# Substitutions in a nanobody against an Actinomycetes RBD-like domain-containing protein

The target was an RBD-like domain-containing protein from Actinomycetes.

Target sequence: MDNVNEHAGEESTSLAATVEQIRKANYPDLDQTLVAQILEIQRRFSEDRAEARKRTEQLINQWVAADMKDRG

Starting nanobody, numbered sequentially along the chain: AVQLQASGGGFVQPGGSLRLSCAASGFTSIKKVMGWFRQAPGKEREFVSYISLISGITYYADSVKGRFTISRDNSKNTVYLQMNSLRAEDTATYYCAKLKYIILGTAEVEVDYWGQGTQVTVSS

Predicted structure:
């Protein structure tokens, strides 16, 4: 049980690589660091789907607001 | 022009503490991931830590985990590195950087642009 984080880290790294391949090939306008952060939230709260959804929605909302501000 | 200005370096005894600052100018977006790197004489520049300005998500190199803490203050467009329990092997020039690519759970990142360095010397 104490090594769950190491296993999750390895699986998350492999999943992250796969998702990045898909993003790069099919959705190049989608920011890589945004996707990476969403994956990290999902990994961190994998045992609490409601919290994972809440934090993902918060991140996306903050991103959209920041993007609008950047565009002026 | 975009500039990253690292400061707060100095001389400190082993076991001591320092706080580095990285102030950014020329951009104010919080859609950034900022990082710290270091380079000792004769060695390659190595990753230390990063933080997402928008989410606050952090990652640390194993060599500094538990001793160093990265943080940000978006109102000041500034990132900090609090360095505690310093050791001689932490002696290096420290650089801040804006990252454009991160891989979760690894120190493999791509740097978009570098700041100027600040010297940290840990010596008795």
């Amino acid at each position: 049980m104490d090594n769950v984080n190491e296993h999750a880290g390895e699986e998350s790294t492999s999943l992250a690589a796969t998702v990045e391949q898909i993003r790069k090939a099919n959705y190049p306008d989608l920011d890589q660091t945004l996707v990476a952060q969403i994956l990290e939230i999902q990994r961190r709260f994998s045992e609490d789907r409601a919290e994972a959804r809440k934090r993902t929605e918060q991140l996306i909302n903050q991103w959209v607001a920041a993007d609008m501000k950047d565009r002026g | 022009a975009v500039q990253l200005q690292a400061s707060g370096g100095g001389f400190v005894q082993p076991g001591g503490s320092l706080r580095l600052s990285c102030a950014a100018s020329g951009f104010t977006s919080i859609k950034k991931v900022m990082g710290w790197f270091r380079q000792a004489p004769g060695k390659e520049r190595e990753f230390v830590s990063y933080i997402s300005l928008i989410s606050g998500i952090t990652y640390y190199a194993d060599s500094v985990k538990g001793r160093f803490t990265i943080s940000r203050d978006n109102s000041k467009n500034t990132v900090y590195l609090q360095m505690n329990s310093l050791r001689a092997e932490d002696t290096a020039t420290y650089y801040c950087a804006k990252l454009k690519y991160i891989i979760l759970g690894t120190a493999e990142v791509e740097v978009d642009y570098w700041g100027q360095g600040t010297q940290v010397t840990v010596s008795s």

All structures and binding outcomes described here came from computed models of the complex, and none was measured.

## 1. I102E

The predicted effect of I102E on binding was negative. In CDR3, I102 had packed against target A36 and made a backbone hydrogen bond to target Q32. The glutamate kept neither contact and lay against target T33, while binder V33 lost T33 and binder Y101 lost target E20. A carboxylate was probably a poor partner for the nonpolar methyl group of A36.

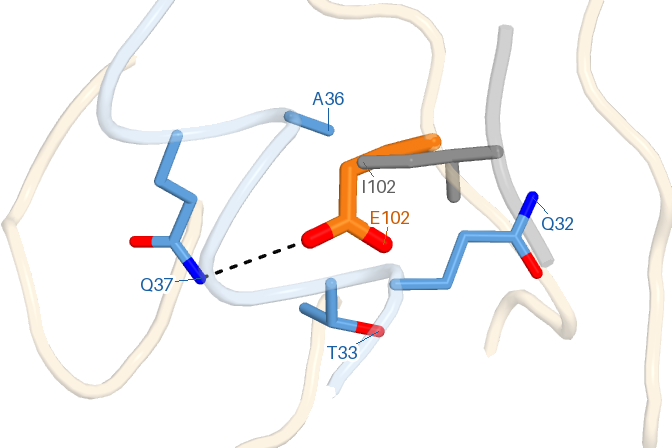
I102E beside target Q32, T33, A36 and Q37, with the old side chain in gray, the new one in orange and target residues in blue. In every panel, a dashed line is a polar contact in that particular model; the text follows the consensus of the predictions, so the two can differ.

## 2. S55R and Y101L

S55R with Y101L amounted to a large predicted setback. S55 in CDR2 had hydrogen-bonded to target Q37, and Y101 in CDR3 had rested on target E20 and Q32. The variant could not be placed reliably on the target. Arginine may have been too long to replace a short hydrogen-bonding side chain, but its effect could not be separated from that of the leucine.

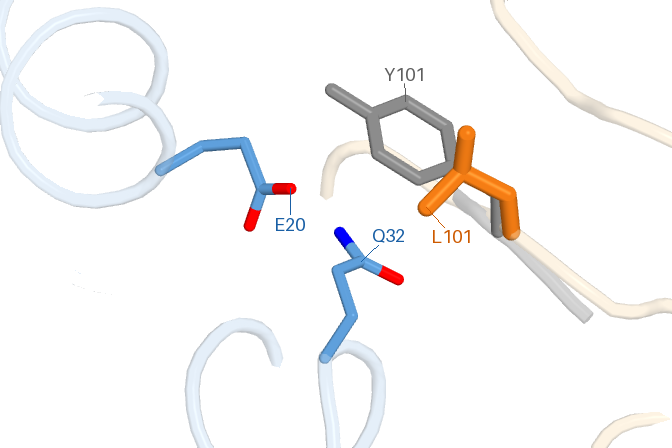
Y101L near target E20 and Q32, with the variant laid onto the earlier design's pose.

## 3. L104K

According to the model, L104K probably lowered affinity a great deal. L104 in CDR3 had covered A36, L39 and E40 on a target helix. Lysine might in principle have paired with E40, but no dependable binding mode emerged. The likely cost was putting a charge against the nonpolar surface of A36 and L39.

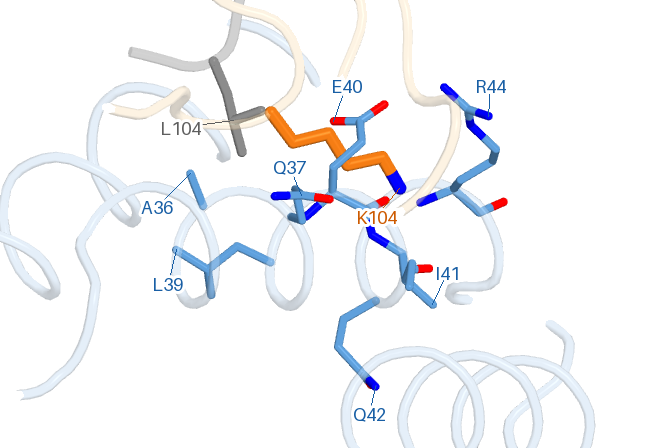
L104K laid onto the earlier design's pose, with target A36, L39, E40 and their neighbors.

## 4. I103T and L104G

Predicted binding after I103T and L104G was about the same, and the starting nanobody remained the best design so far. Binder I103 had only grazed target T13, and threonine found no lasting partner. Glycine gave up the leucine's packing and just brushed target E40.

The nanobody shifted as well. Its I102 gained target T33 but lost the backbone hydrogen bond to target Q32, and its V33 and Y101 came away from target T33 and E20, respectively. These losses did not explain an even result, which suggested that a large side chain at 104 was dispensable.

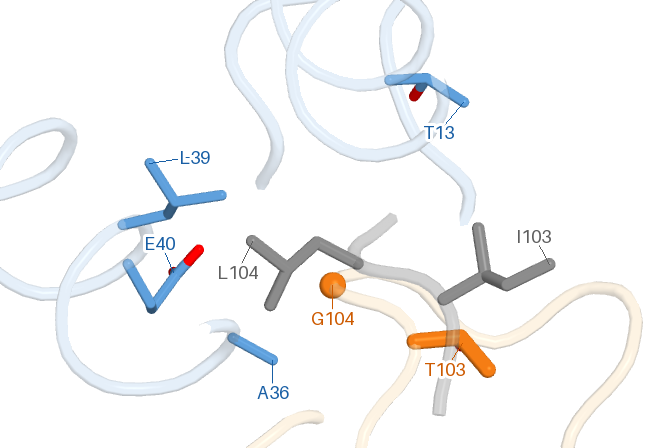
I103T and L104G with target T13, A36, L39 and E40.

## 5. K31F and I54L

With K31F and I54L, the binder was predicted to fall far short of the best design so far. K31 in CDR1 had lain along target W63, A66 and D67 and formed salt bridges to D67 and D70. I54 in CDR2 had packed against target Q62 and W63. The variant's position was uncertain. Phenylalanine cannot form salt bridges, which offered one explanation, although the different branching of leucine could also have mattered.

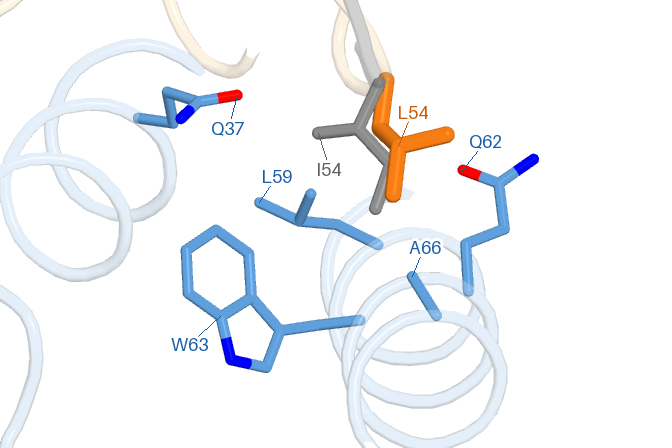
I54L superimposed on the earlier design's pose, among target Q37, L59, Q62, W63 and A66.

## 6. I30R and K31R

Together, I30R and K31R had a negative effect on computed binding. Binder I30 had sat against target A66, next to the salt bridges of binder K31, and the new contacts could not be read with confidence. Arginine preserved the positive charge at 31, so charge there was not enough to sustain this variant. Either the broader guanidinium group or the loss of a hydrophobic residue at 30 may have been responsible.

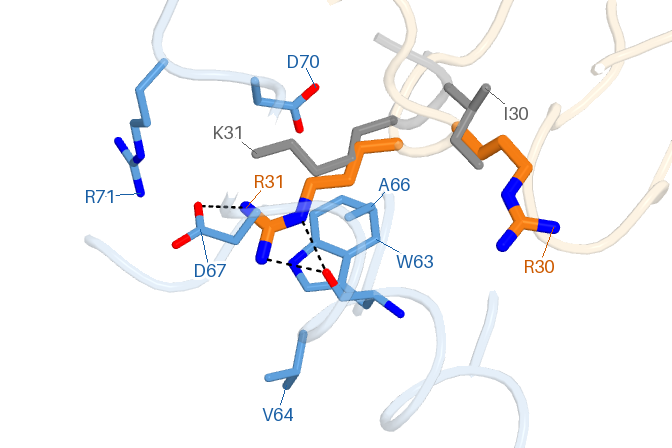
I30R and K31R near target W63, A66, D67, D70 and R71.

## 7. K31V and L104I

The prediction for K31V with L104I was a severe setback. No trustworthy pose was obtained. Valine lacked the reach and charge with which binder K31 had engaged target D67 and D70. Isoleucine stayed hydrophobic but moved a branch closer to the backbone, where binder L104 had met target A36, L39 and E40. The lost charge was the more drastic chemical change, though neither substitution was isolated.

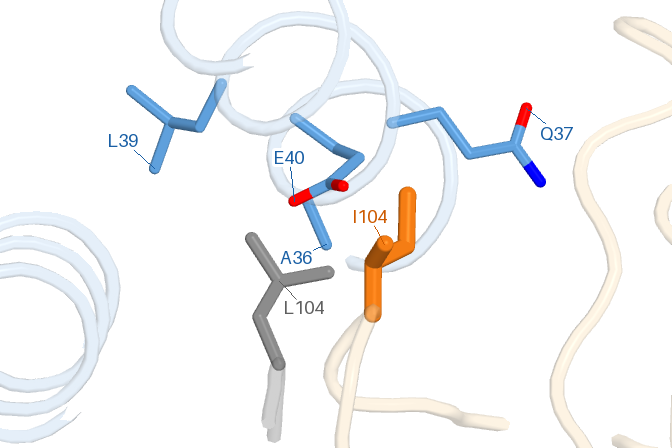
L104I with target A36, Q37, L39 and E40.

## 8. S29R

The model indicated that S29R probably cut affinity sharply. S29 in CDR1 had hydrogen-bonded to target D70. Although arginine is a common partner for aspartate, this variant had no well-defined position on the target. A serine close enough to reach D70 may have left too little room for a much longer side chain, particularly with the positive charge of binder K31 already there.

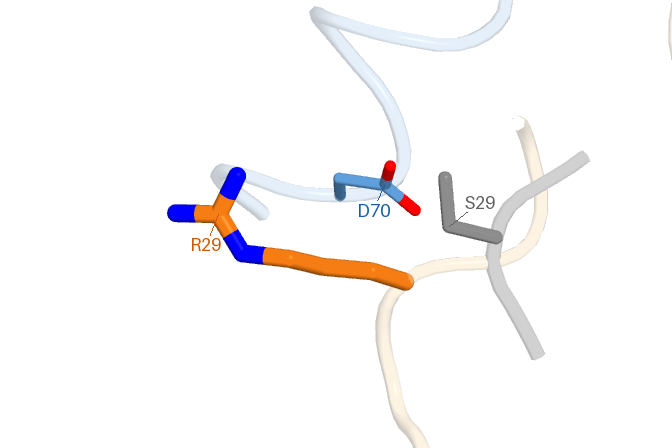
S29R and target D70.

## 9. K31Y

Binding after K31Y was expected to be much weaker. Tyrosine offered a ring that could conceivably have packed against target W63, but the model settled on no convincing complex. As a single substitution, this variant tied the loss directly to binder position 31. Lysine apparently suited the site by laying its methylene groups along target W63 and A66 while presenting its amine to D67 and D70.

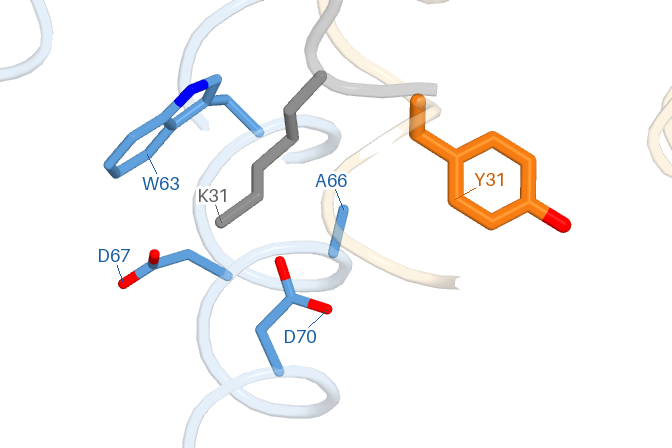
K31Y with target W63, A66, D67 and D70.

## 10. V33E

In the calculations, the V33E variant performed far worse than the best design so far. Binder V33, in CDR1, had packed against target T33, and the glutamate variant could not be positioned with any certainty. A compact nonpolar side chain can sit comfortably against a threonine methyl group, whereas the longer, charged glutamate probably lost hydration without adequate compensation.

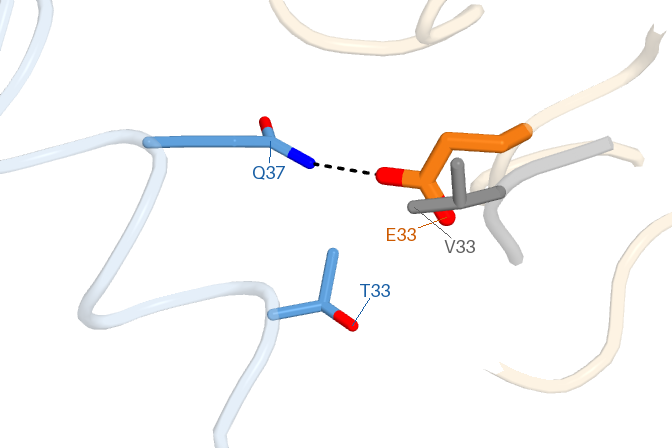
V33E beside target T33 and Q37.

## 11. I57N

I57N affected modelled binding negatively. I57 in CDR2 had lain across target Q37 and E40, and the variant's pose was too uncertain to show what replaced those contacts. Both target residues have methylene groups beneath their polar tips, and isoleucine presumably covered these better than the polar asparagine could.

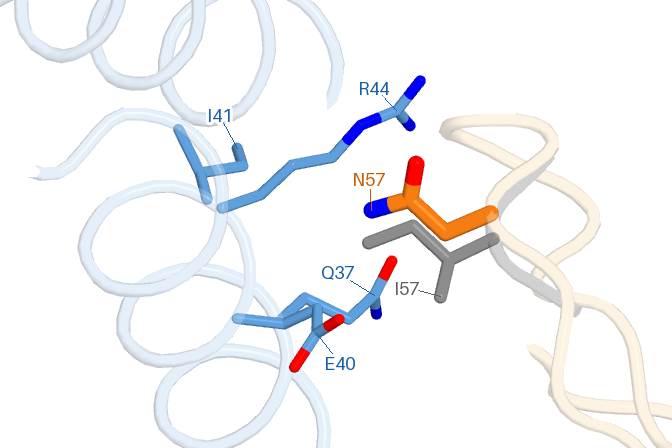
I57N with target Q37, E40, I41 and R44.

## 12. I54H and Y101Q

I54H with Y101Q came out as a major setback in the prediction. Binder I54 had leaned on target Q62 and W63, and binder Y101 on target E20 and Q32. No reliable arrangement was found for the variant. Both substitutions reduced nonpolar surface, at separate parts of the interface, so either or both could have caused the loss.

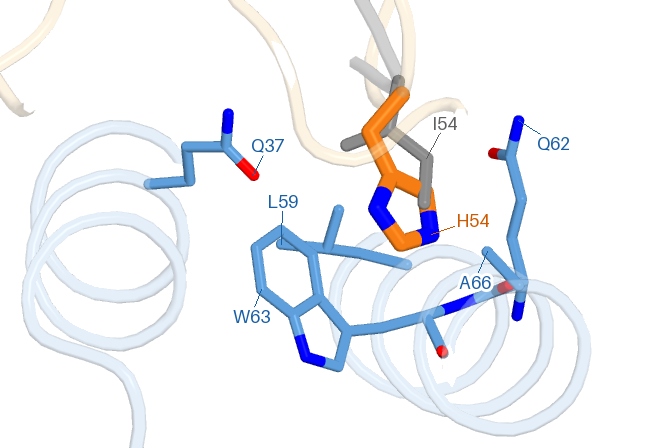
I54H among target Q37, L59, Q62, W63 and A66.

## 13. K100S

By the model's estimate, K100S probably left affinity about where it was. K100 in CDR3 had made only glancing contact with target Q32 and T33, and serine did likewise. The length and charge of this lysine therefore seemed to contribute little. The substitution was not carried forward.

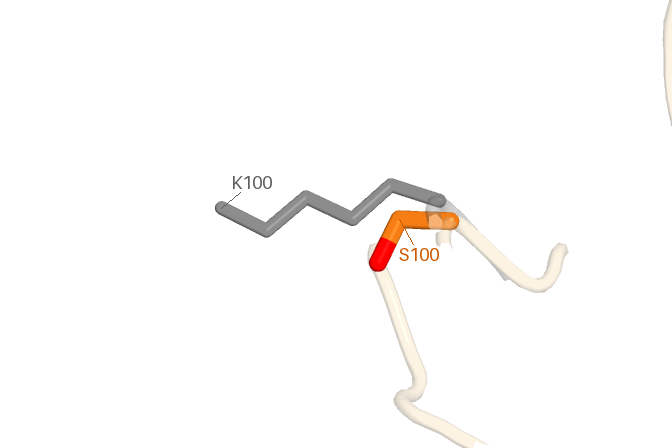
K100S, with no target residue near enough to be drawn.

## 14. S52A and T106E

Predicted binding after S52A and T106E was stronger, and this variant became the best design so far. In CDR2, S52 had hydrogen-bonded to target Q37, and alanine packed against that residue instead. In CDR3, T106 had skimmed target T13, while glutamate had no consistent contact. A methyl group may have suited the space beside Q37 better than a hydroxyl did, but the gain could not be assigned to either substitution alone.

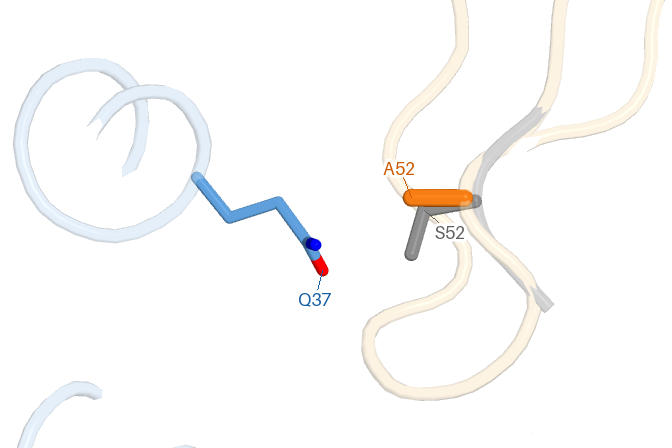
S52A next to target Q37.

## 15. A52K

Adding A52K gave a binder predicted to perform far below the best design so far. Binder A52 had fitted against target Q37, and with lysine there the complex was no longer well defined. Since serine and alanine had both been accommodated, the simplest inference was that lysine was too large, with its charge perhaps adding to the cost.

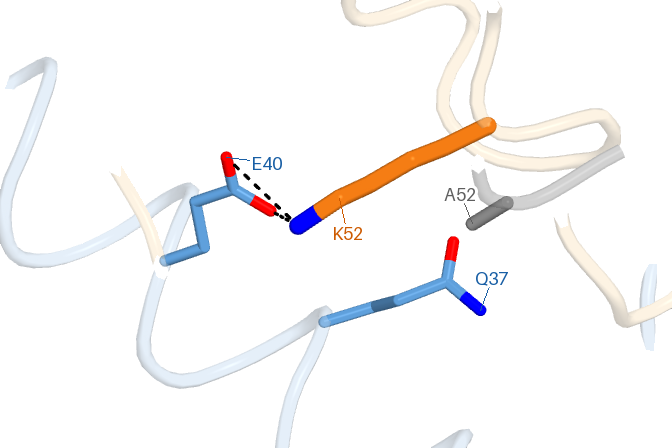
A52K with target Q37 and E40.

## 16. Y101K and I103L

The computed effect of Y101K with I103L was positive, and both were carried forward alongside S52A and T106E. Binder K101 retained the tyrosine's packing against target Q32, although it brought its charge close to the similarly charged target R23. Neither isoleucine nor leucine at binder position 103 held a persistent contact. These contacts did not account for the improvement, but they showed that the contact with Q32 did not require a ring.

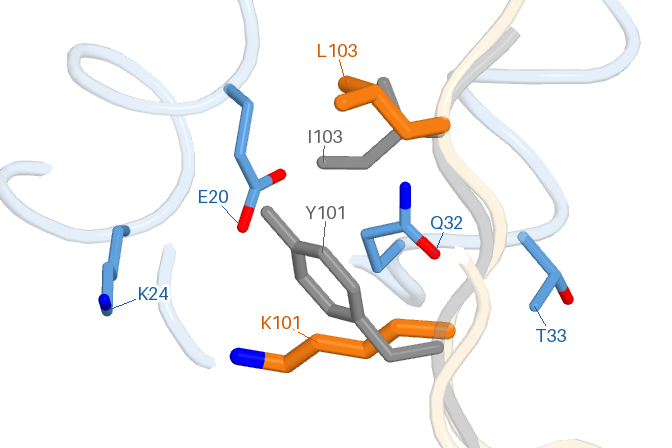
Y101K and I103L with target E20, K24, Q32 and T33.

## 17. L104A

L104A was a predicted improvement and joined the best design so far. The leucine had contacted target A16, A36, L39 and E40. Alanine kept L39 and E40, and the neighboring binder residue L103 now packed against A16. The smaller side chain may have let CDR3 settle so that L103 took over part of the surface. That reading agreed with the earlier tolerance of glycine at 104 in the company of I103T.

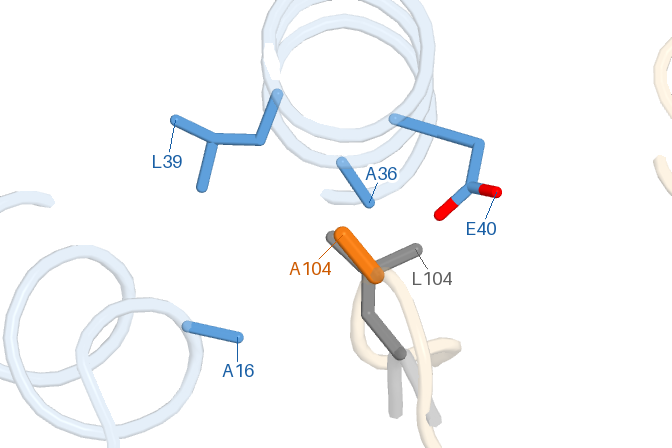
L104A with target A16, A36, L39 and E40.

## 18. A52I

The model suggested that A52I probably reduced affinity by a wide margin. Isoleucine still packed against target Q37, as alanine had, but binder V33 lost target T33 and binder K31 lost its packing against target D70. The extra bulk may have pushed CDR1 slightly away. Together with A52K, this pointed to a size limit at 52 regardless of charge.

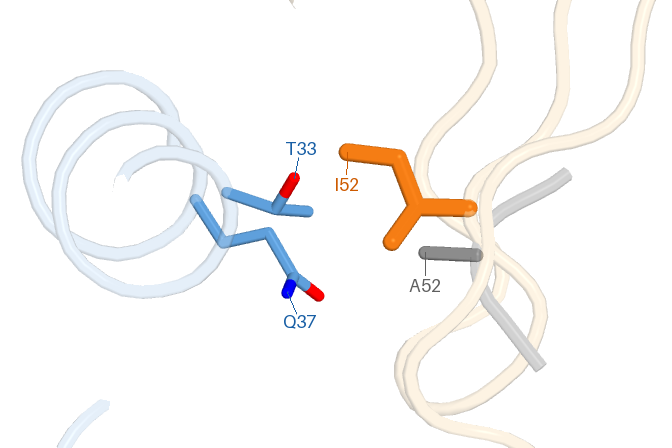
A52I beside target T33 and Q37.

## 19. K31L and A104I

Modelled binding after K31L and A104I was much weaker, and neither was kept. Binder L31 had no stable partner, giving up the lysine's packing around target W63 and A66 and its salt bridges to D67 and D70. Binder I104 touched target L39 and E40, as alanine had.

Elsewhere in CDR1, S29 lost its hydrogen bond to target D70, I30 gained packing and a backbone hydrogen bond there, and K32 met target W63. These changes made K31L the likelier cause, consistent with K31Y, although a cost from A104I could not be excluded.

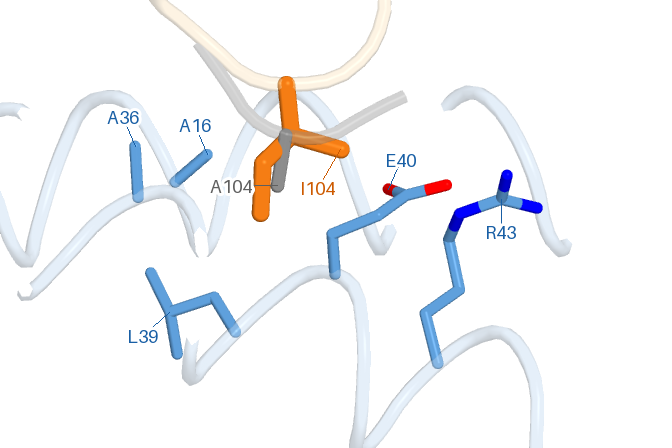
A104I with target A16, A36, L39, E40 and R43.

## The best design and what the predictions favored

The best design overall was variant 17, which carried S52A, Y101K, I103L, L104A and T106E. It was predicted to bind far better than the starting nanobody, and its interface was modelled with confidence.

Final sequence: AVQLQASGGGFVQPGGSLRLSCAASGFTSIKKVMGWFRQAPGKEREFVSYIALISGITYYADSVKGRFTISRDNSKNTVYLQMNSLRAEDTATYYCAKLKKILAGEAEVEVDYWGQGTQVTVSS

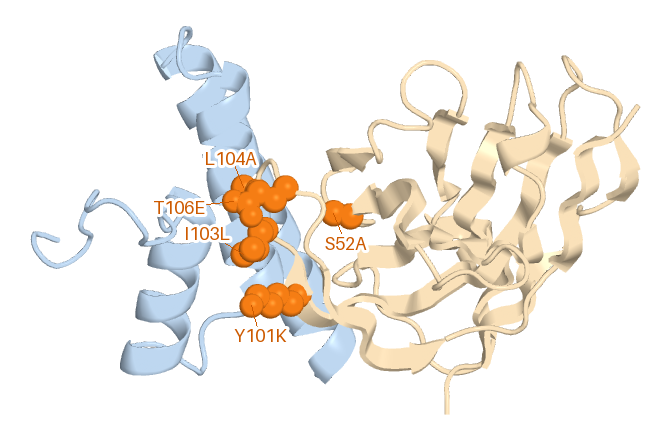
The whole final complex, with the target in pale blue, the binder in pale orange and side chains that differ from the start as orange spheres.

The site was almost entirely helical. Against target W63, A66, D67 and D70, the predictions favored lysine at binder position 31, which combined packing with salt bridges. Every variant that replaced it fared worse, although only tyrosine was tried alone. Nearby in CDR1, they favored a short hydrogen-bonding serine at 29 and a compact nonpolar valine at 33, while F27 and I30 packed against target D70 and A66, respectively.

Around target Q37, the predictions favored a small residue at binder position 52 and a hydrophobic one at 57, where isoleucine covered target Q37, E40 and I41. Binder S55 hydrogen-bonded to Q37 and binder I54 lay against target Q62 and W63, though neither was varied on its own. Binder T58 added a backbone hydrogen bond to target R44.

In CDR3, the preferred residues were a hydrophobic I102 against target A36 and a small A104 against target L39 and E40, with L103 reaching target A16. Binder K101 packed against target E20 and Q32, and backbone hydrogen bonds linked binder I102 to Q32 and binder G105 to E40. In this complex, binder E106 also hydrogen-bonded to target S14.

The predictions argued against bulk at binder positions 29 and 52, glutamate at 33 or 102, asparagine at 57, lysine at 104 and the removal of K31. Nearby acidic target residues did not make a new positive charge useful at 29 or 104, where the models favored small, uncharged side chains.